Target, the Cell wall hydrolase from Rhodospirillales: MKHTAADADTLARTVFGEARGEKREGQTAVAWVIRNRVEMDLGNDGKPDWWGEGIQGVCKKPGQFSCWLKSDRNARIIQAVTIDHPVFRQCLLVADDVLRNAVADPTIGATHYHHHAIKPAWIKGATVTRRIGAHIFSRA

Starting reference, a nanobody, with both chains numbered straight along the sequence: EVQLVESGGGLVQAGGSLRLSCAASGSIAGSPLMGWYRQAPGKQRVVVASIRSSGDTVYSNSVKGRFTISRDNAKNTVYLQMNSLKPEDTAVYYCWLIDPGMVLYWGQGTQVTVSS

A model of the two together, with the target as the first chain:
């Protein structure tokens, strides 16, 4: 998909905050959920969308990814991290691969995920598609 | 196991141009991502530009439209063409490369000084 350097950086930092403990496939899955949300908005009738506009909007919309909330301890971590961090380097490459169509969606069109140890209220209205690493991916 | 050597830095007047080169000791064709950082005096290193093996390029907002990154796999060299240089572009410019194993290699840097 069309994107800027800032989009790739924001996606990588979001993946780092959400999935830095996951293997590459789990990181790819989280990045693809974000992309699926962006493309769902683009494919609709052009109305203002609940996911946000583009990569920046989806990643930073309040309540979507807590790692961007000022009160969250991960907010400082994801903004300070650089390519000196080996896991962040992997998150950068994962973000680029997803944005450039270099890797297929492992989540089968998921727009949601949750840690397997949690049972979110929205799960009753969702179709589970895959488990990848510690996360369960769903279409809702 | 990969050595990177930058060249082409120097002193230039504002509005001028420089071309930086980064020669690698081995093949760059397998590298998924390469680029340039710069570090101004007293500041942290910041991204300037990156290029993938596909040839796709990404630029920081501060250099977009003025700088062009390119790669020549046959010569194992990455270039940074810098046009319309400004005093705020004064920095040490570092070439970097990530290999398929996710190992980061840095060059030793080349100084660029833009006088007003």
């Amino acid at each position: 998909m069309k994107h800027t350097a800032a989009d790739a950086d924001t996606l990588a930092r979001t993946v780092f905050g959400e999935a830095r403990g996951e293997k590459r496939e789990g990181q790819t899955a989280v990045a693809w959920v974000i992309r699926n949300r962006v493309e769902m908005d683009l494919g609709n009738d052009g109305k203002p969308d609940w996911w946000g506009e583009g990569i920046q909007g989806v990643c930073k919309k309040p309540g979507q990814f807590s790692c961007w909330l000022k009160s969250d301890r991960n907010a400082r971590i994801i903004q300070a991290v650089t390519i000196d961090h080996p896991v962040f380097r992997q998150c950068l490459l994962v973000a680029d691969d997803v944005l450039r169509n270099a890797v297929a969606d492992p989540t089968i069109g998921a727009t949601h995920y949750h840690h397997h140890a949690i049972k979110p209220a929205w799960i009753k209205g969702a179709t589970v598609t895959r488990r990848i690493g510690a996360h369960i991916f769903s279409r809702a | 196991e990969v050595q990177l050597v930058e060249s082409g830095g120097g002193l230039v007047q504002a509005g001028g141009s420089l071309r930086l080169s980064c020669a690698a000791s081995g093949s760059i064709a397998g590298s998924p991502l390469m680029g340039w950082y710069r570090q101004a005096p007293g500041k942290q290193r910041v991204v300037v530009a990156s290029i993938r093996s596909s040839g796709d390029t990404v630029y920081s907002n501060s250099v977009k439209g003025r700088f062009t990154i390119s790669r020549d796999n046959a010569k194992n060299t990455v270039y940074l063409q810098m046009n319309s240089l400004k005093p705020e572009d004064t920095a040490v410019y570092y070439c970097w490369l990530i290999d398929p194993g996710m190992v980061l290699y840095w060059g030793q840097g080349t100084q660029v000084t833009v006088s007003s």

Every structure and every comparison below comes from a prediction model's view of the interface, and none of it has been tested in the lab.

## L33->I

L33 sits in CDR1 of the binder, and isoleucine is a greasy residue of the same size but a different shape. Does the design carrying L33->I outperform the reference in silico?

It underperforms, so the reference keeps L33. The contacts can't say why. Neither the reference nor the mutated design yields a docked arrangement that can be trusted, so there is no dependable list of target residues touched by L33 or by I33. All that can be learned is that two very similar side chains are not predicted to be interchangeable here.

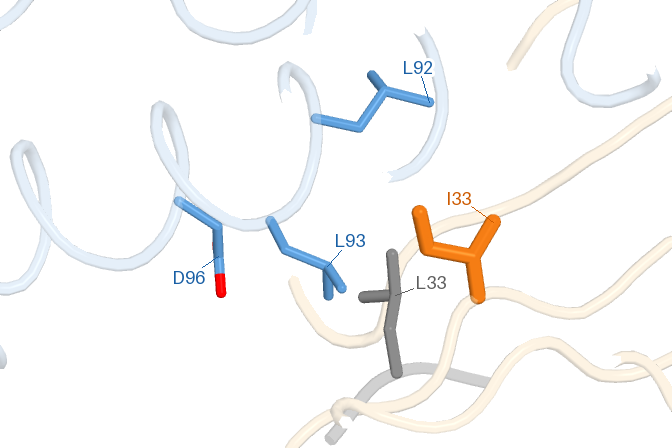
Close-up of L33->I, with the old side chain in gray, the new one in orange and target residues L92, L93 and D96 in blue. Each close-up shows one of several predicted models, with close polar atoms joined by dashes; the text counts only contacts that most of the models share.

## L33->D

The same CDR1 position now receives a short, negatively charged side chain in place of a greasy one. How does L33->D compare with the reference?

This design also underperforms in silico, and L33 stays. Again there is no reliable placement before or after the mutation, so no contact accounts for the result. Aspartate gives up leucine's greasy surface for a charge, which may suit this position poorly, but that is an inference from chemistry alone.

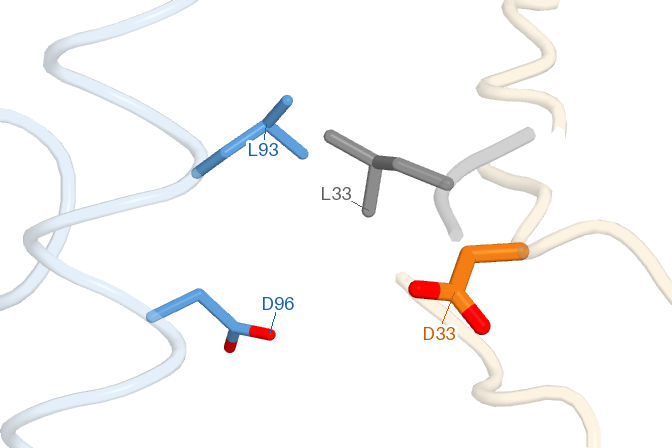
Close-up of L33->D, with target residues L93 and D96.

## M102->L

M102 lies in CDR3. Leucine is also greasy, but branched and more compact than methionine. What does M102->L do to the prediction?

The design outperforms the reference in silico and becomes the new reference. M102 had no trustworthy contacts to compare with. L102 does: its backbone hydrogen-bonds to the target's R89, and it packs against Q90 and L93. A greasy side chain is a natural partner for L93, which may be part of the gain. The hydrogen bond comes from the backbone, so the leucine side chain does not make it directly.

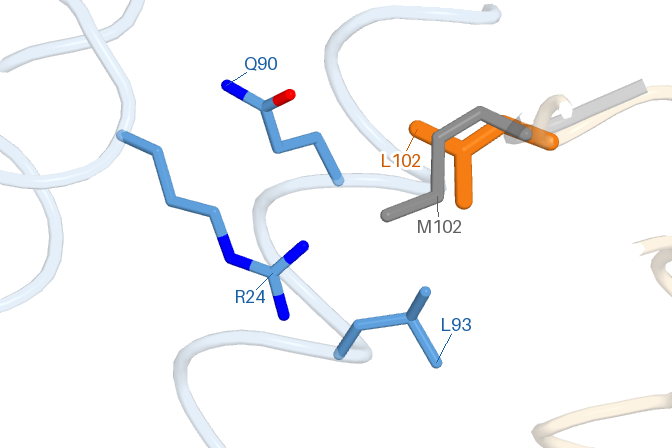
Close-up of M102->L, with target residues R24, Q90 and L93.

## L33->F / D56->K

Two binder loops change together: L33 in CDR1 becomes a larger aromatic residue, and D56 in CDR2 swaps a negative charge for a positive one. Is the pair predicted to help?

It underperforms by a wide margin, and the reference is unchanged. In the reference, L33 packs against the target's L93, while D56 has no lasting contact. With both mutations in place, the model no longer settles on a believable interface. Phenylalanine is bulkier than leucine and may fit less well beside L93, but the two mutations came together, so neither can be blamed alone.

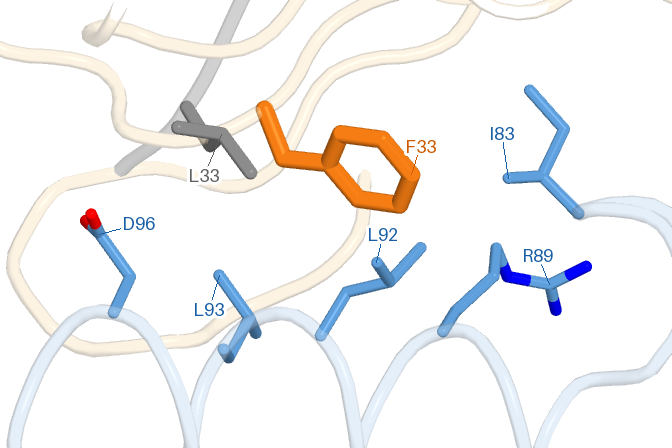
Close-up of L33->F, with target residues I83, R89, L92, L93 and D96.

## S54->T

S54 is in CDR2. Threonine keeps serine's hydroxyl and adds a methyl group. Does S54->T shift the prediction?

Hardly: the design performs on a par with the reference in silico, and S54 is kept. S54 makes no consistent contact with the target, whereas T54 packs against R100. That added contact brings no predicted benefit, a reminder that a new contact is not automatically a better interface.

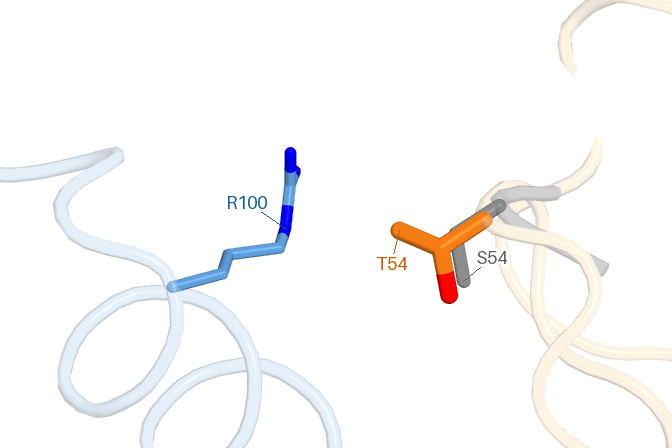
Close-up of S54->T, with the old binder laid onto the new pose and target residue R100.

## L33->I / L104->I

L33 in CDR1 and L104 in CDR3 both change from leucine to isoleucine. Do these two conservative mutations hold up?

They underperform badly in silico, and both leucines remain. In the reference, L33 packs on L93 of the target, and L104 packs on I83 and R89. The mutated design has no dependable pose, so the fate of these contacts is unknown. Since size and greasiness barely change, side-chain shape may matter, though the pair does not reveal at which position.

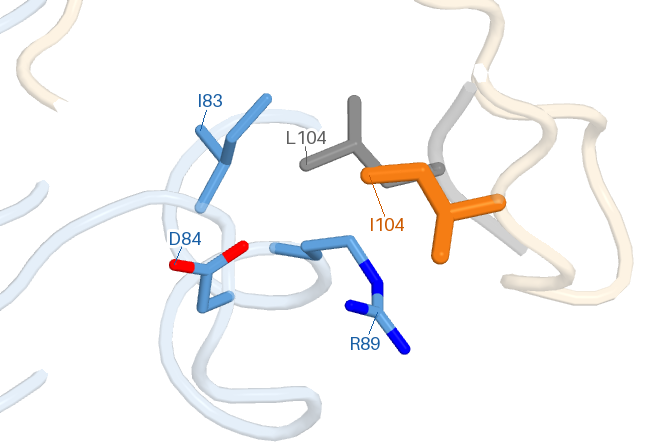
Close-up of L104->I, with target residues I83, D84 and R89.

## P32->L / V103->N

P32 in CDR1 becomes a larger greasy residue, and V103 in CDR3 becomes a polar one. Where does this pair land?

It outperforms the reference in silico, and both mutations are carried forward. P32 only grazed the target's L93, while L32 packs firmly on it. V103 had no lasting contact, and N103 just brushes R89. Elsewhere in the binder, V47 now packs on A5, N61 packs on T4, and the side chain of R52 hydrogen-bonds to the backbone of L93, while L102 loses its packing on L93. Greasy L32 beside greasy L93 is a sensible match, but the credit belongs to the pair.

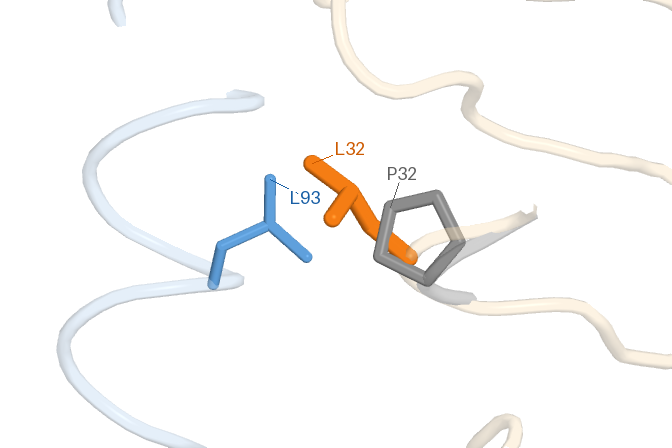
Close-up of P32->L, with target residue L93.

## S54->T, on the updated reference

The CDR2 mutation S54->T returns, now in a binder carrying L32 and N103. Is the answer the same as before?

No: this time the design underperforms in silico, and S54 stays. As before, S54 has no lasting contact and T54 packs on R100. But three other contacts with the target vanish: V47 with A5, V58 with H3 and N61 with T4. The extra bulk of threonine may be disturbing neighbouring contacts, so the cost of a mutation can lie away from the mutated residue.

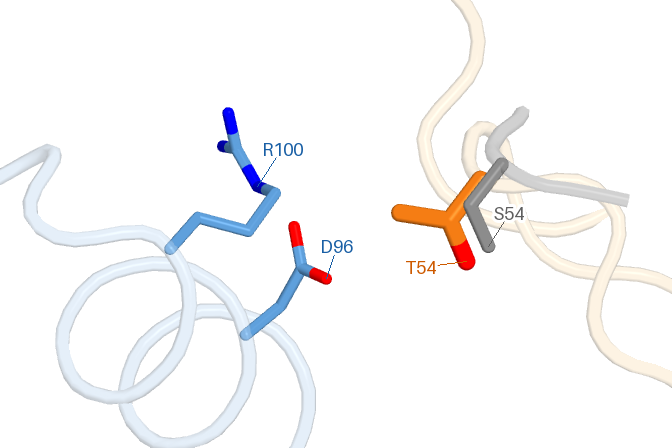
Close-up of S54->T, with the old binder laid onto the new pose and target residues D96 and R100.

## R52->F / D56->E

Both residues are in CDR2. R52 trades a positive charge for an aromatic ring, while D56 keeps its negative charge on a longer side chain. What is predicted?

The design underperforms heavily, so R52 and D56 remain. In the reference, R52 forms salt bridges with the target's D96 and D97, hydrogen-bonds through its side chain to the backbone of L93, and packs on R100 despite their like charges. D56 packs on R100 too, and its backbone hydrogen-bonds to it. The mutated design gives no credible pose. Phenylalanine cannot pair with D96 and D97, which probably hurts, but the share due to D56->E is unknown.

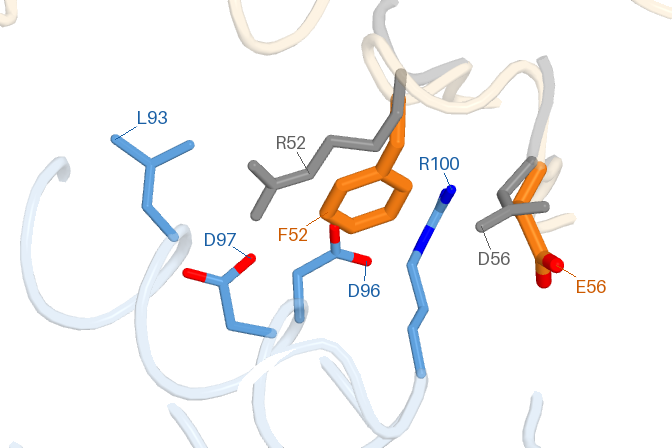
Close-up of R52->F / D56->E, with the variant laid onto the earlier design's pose and target residues L93, D96, D97 and R100.

## L32->I / T57->A

L32 in CDR1 swaps one greasy shape for another, and T57 in CDR2 shrinks to alanine. Does either change register?

Together they leave the prediction about where it was, and the reference is retained. L32 and I32 both pack on the target's L93. T57 touches R100 only in passing, and A57 loses even that. Leucine and isoleucine are alike in size and greasiness, which probably explains why the contact with L93 survives.

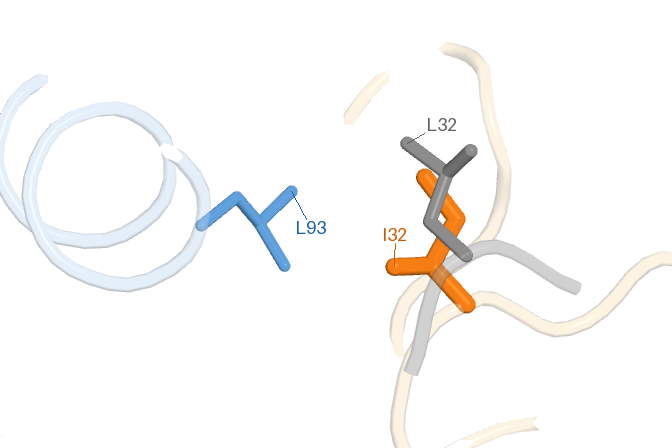
Close-up of L32->I, with target residue L93.

## L32->E / L33->I

Two neighbours in CDR1 change: L32 gains a negative charge, and L33 becomes isoleucine. How does this design fare?

It outperforms the reference by a large margin in silico, and both mutations are carried forward. The direct contacts scarcely move: residues 32 and 33 pack on the target's L93 before and after. Elsewhere, S54 gains a hydrogen bond to R100, while R52 loses its hydrogen bond to the backbone of L93 and N61 loses its packing on T4. These modest trades don't explain so large a gain, and the pair can't be split. Notably, L33->I belonged to two weaker designs earlier, so its effect seems to depend on its surroundings.

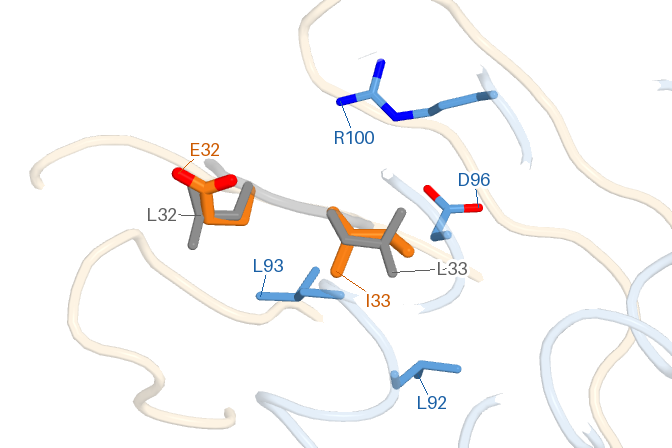
Close-up of L33->I / L32->E, with target residues L92, L93, D96 and R100.

## R52->M / V58->E

Both positions are in CDR2. R52 loses its charge, and V58 gains a negative one. Is that exchange tolerated?

It is not: the design underperforms severely in silico, and the reference stands. R52 had salt bridges with the target's D96 and D97 and packed on R100, while M52 packs on A8, L92 and D96. V58 packed on H3, T4 and A5, while E58 lies against D9, which carries the same charge. The whole pose shifts, and S54 exchanges its hydrogen bond to R100 for a backbone one to D96. Lost charge pairing and new repulsion are both plausible causes, but they can't be separated.

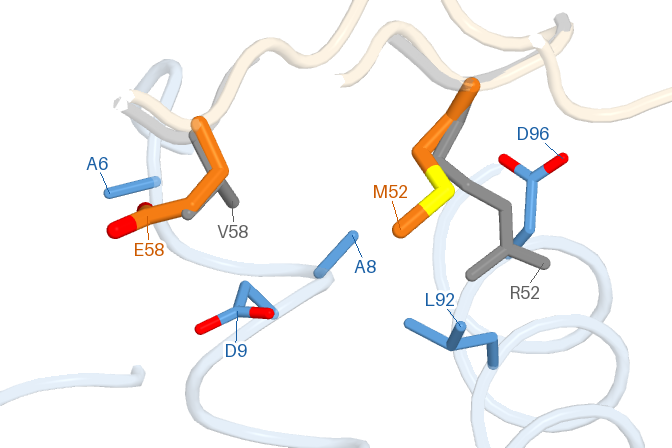
Close-up of R52->M / V58->E, with the old binder laid onto the new pose and target residues A6, A8, D9, L92 and D96.

## I33->M / W96->F

I33 in CDR1 becomes a longer, more flexible greasy residue, and W96 in CDR3 becomes a smaller aromatic one. Do they improve on the reference?

Yes, the design outperforms it in silico and takes its place. I33 packed on the target's L93, and M33 packs on both L93 and D96. Residue 96 packs on I83 as either tryptophan or phenylalanine. N61 regains T4, while V47 loses A5. Methionine's length may help it reach D96, though the gain belongs to the two mutations jointly.

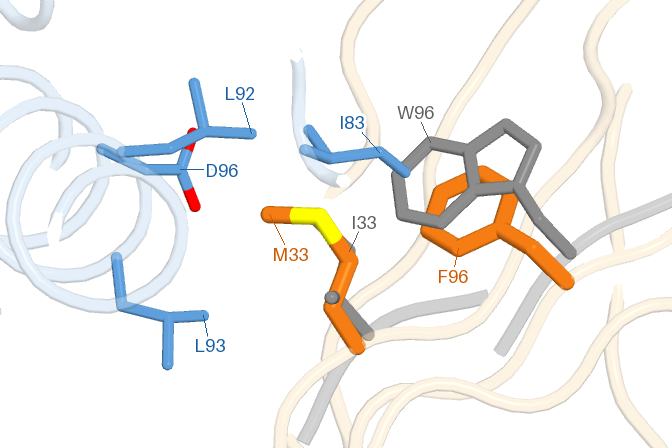
Close-up of I33->M / W96->F, with target residues I83, L92, L93 and D96.

## R52->F

This CDR2 mutation appeared earlier beside D56->E, and now it stands alone. What does it do by itself?

It underperforms in silico, so R52 is kept. R52 forms salt bridges with the target's D96 and D97 and packs on R100, with R24 and R100 as like-charged neighbours. F52 packs on L92, L93 and D96 instead, and Y37 gains contacts with T82 and I83. Yet S54 loses its hydrogen bond to R100, and M33 moves from L93 and D96 to L92. Greasy packing apparently does not repay the lost charge pairing.

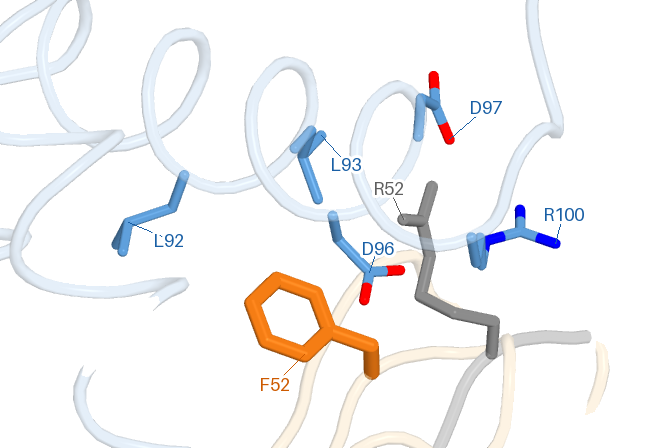
Close-up of R52->F, with target residues L92, L93, D96, D97 and R100.

## V58->I / I98->A

V58 in CDR2 grows slightly, and I98 in CDR3 shrinks to alanine. Can the interface absorb both?

Apparently not, as the design falls far behind the reference in silico. V58 packs on the target's H3, T4 and A5, and I98 packs on R89. With both mutated, no convincing pose emerges. Alanine offers R89 much less surface than isoleucine, a likely handicap, but the contribution of V58->I remains unresolved.

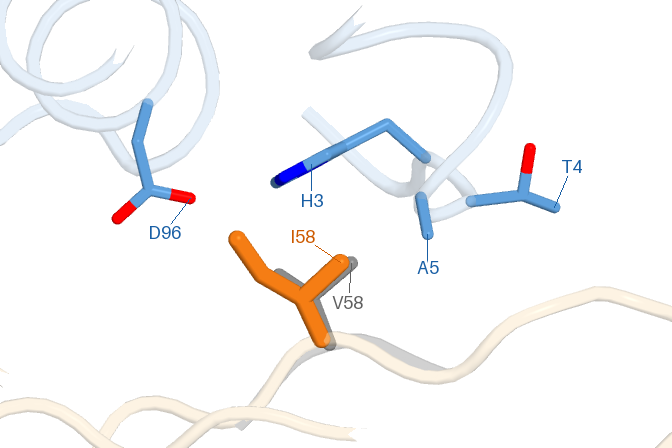
Close-up of V58->I, with the variant laid onto the earlier design's pose and target residues H3, T4, A5 and D96.

## R52->K / L102->N

R52 in CDR2 keeps its positive charge as lysine, and L102 in CDR3 becomes polar. Is keeping the charge enough?

Not in this pair, which underperforms by a wide margin in silico. K52 still forms salt bridges with the target's D96 and D97 and packs on R100. L102 hydrogen-bonds to R89 through its backbone and packs on Q90. N102 keeps that backbone bond, adds side-chain hydrogen bonds to R89 and to the backbone of P86, and packs on R89 rather than Q90. The listed contacts look no poorer, so they don't explain the drop.

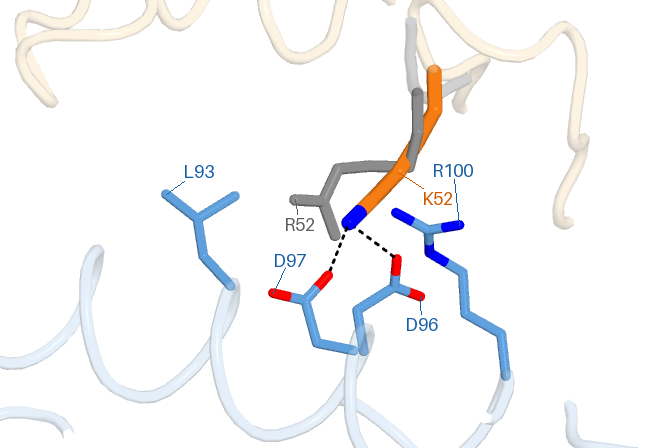
Close-up of R52->K, with target residues L93, D96, D97 and R100.

## The final reference

The overall best is the design that brought in M33 and F96. It differs from the start by P32->E, L33->M, W96->F, M102->L and V103->N, and it is predicted to be far better.

Final sequence: EVQLVESGGGLVQAGGSLRLSCAASGSIAGSEMMGWYRQAPGKQRVVVASIRSSGDTVYSNSVKGRFTISRDNAKNTVYLQMNSLKPEDTAVYYCFLIDPGLNLYWGQGTQVTVSS

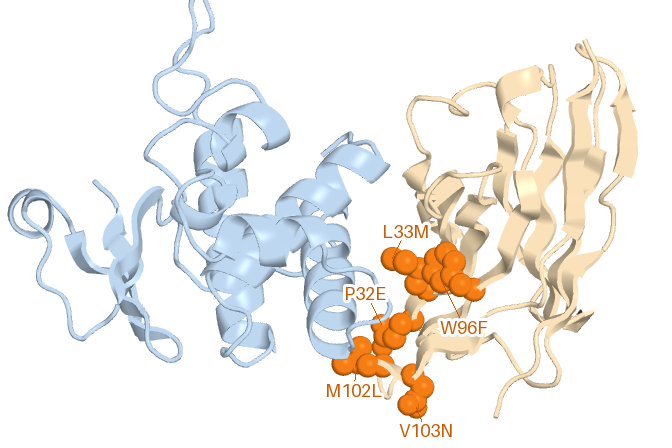
The whole final complex, with the target in pale blue, the binder in pale orange and the side chains that differ from the start as orange spheres.

## What this target wants from a binder

The predictions favor a positive charge in CDR2 facing D96 and D97. Arginine at 52 fills that role, and phenylalanine alone weakens the design. Methionine and lysine also appear in much weaker designs, but always with a second mutation. Nearby, S54 hydrogen-bonds to R100 and D56 forms a salt bridge with it, so a small polar residue and a short acid look suitable. Threonine at 54 never helps, and the mutations tried at 56 remain confounded.

Around L93, CDR1 favors M33, which also reaches D96, with E32 alongside. Isoleucine at 33 fares differently in different surroundings, so it should be judged in context.

In CDR3, greasy and aromatic side chains cover I83 and R89: F96, I98 and L104, helped by Y37 and W106. Leucine at 102 has the clearest support, having improved the prediction on its own. Along H3, T4 and A5, V58 provides modest greasy packing, and both replacements tried there came in much weaker designs, each with a partner.

What to avoid, then, is giving up the charge at 52, placing an acid near D9, or trimming the greasy CDR3 surface, with the last two resting on paired mutations only.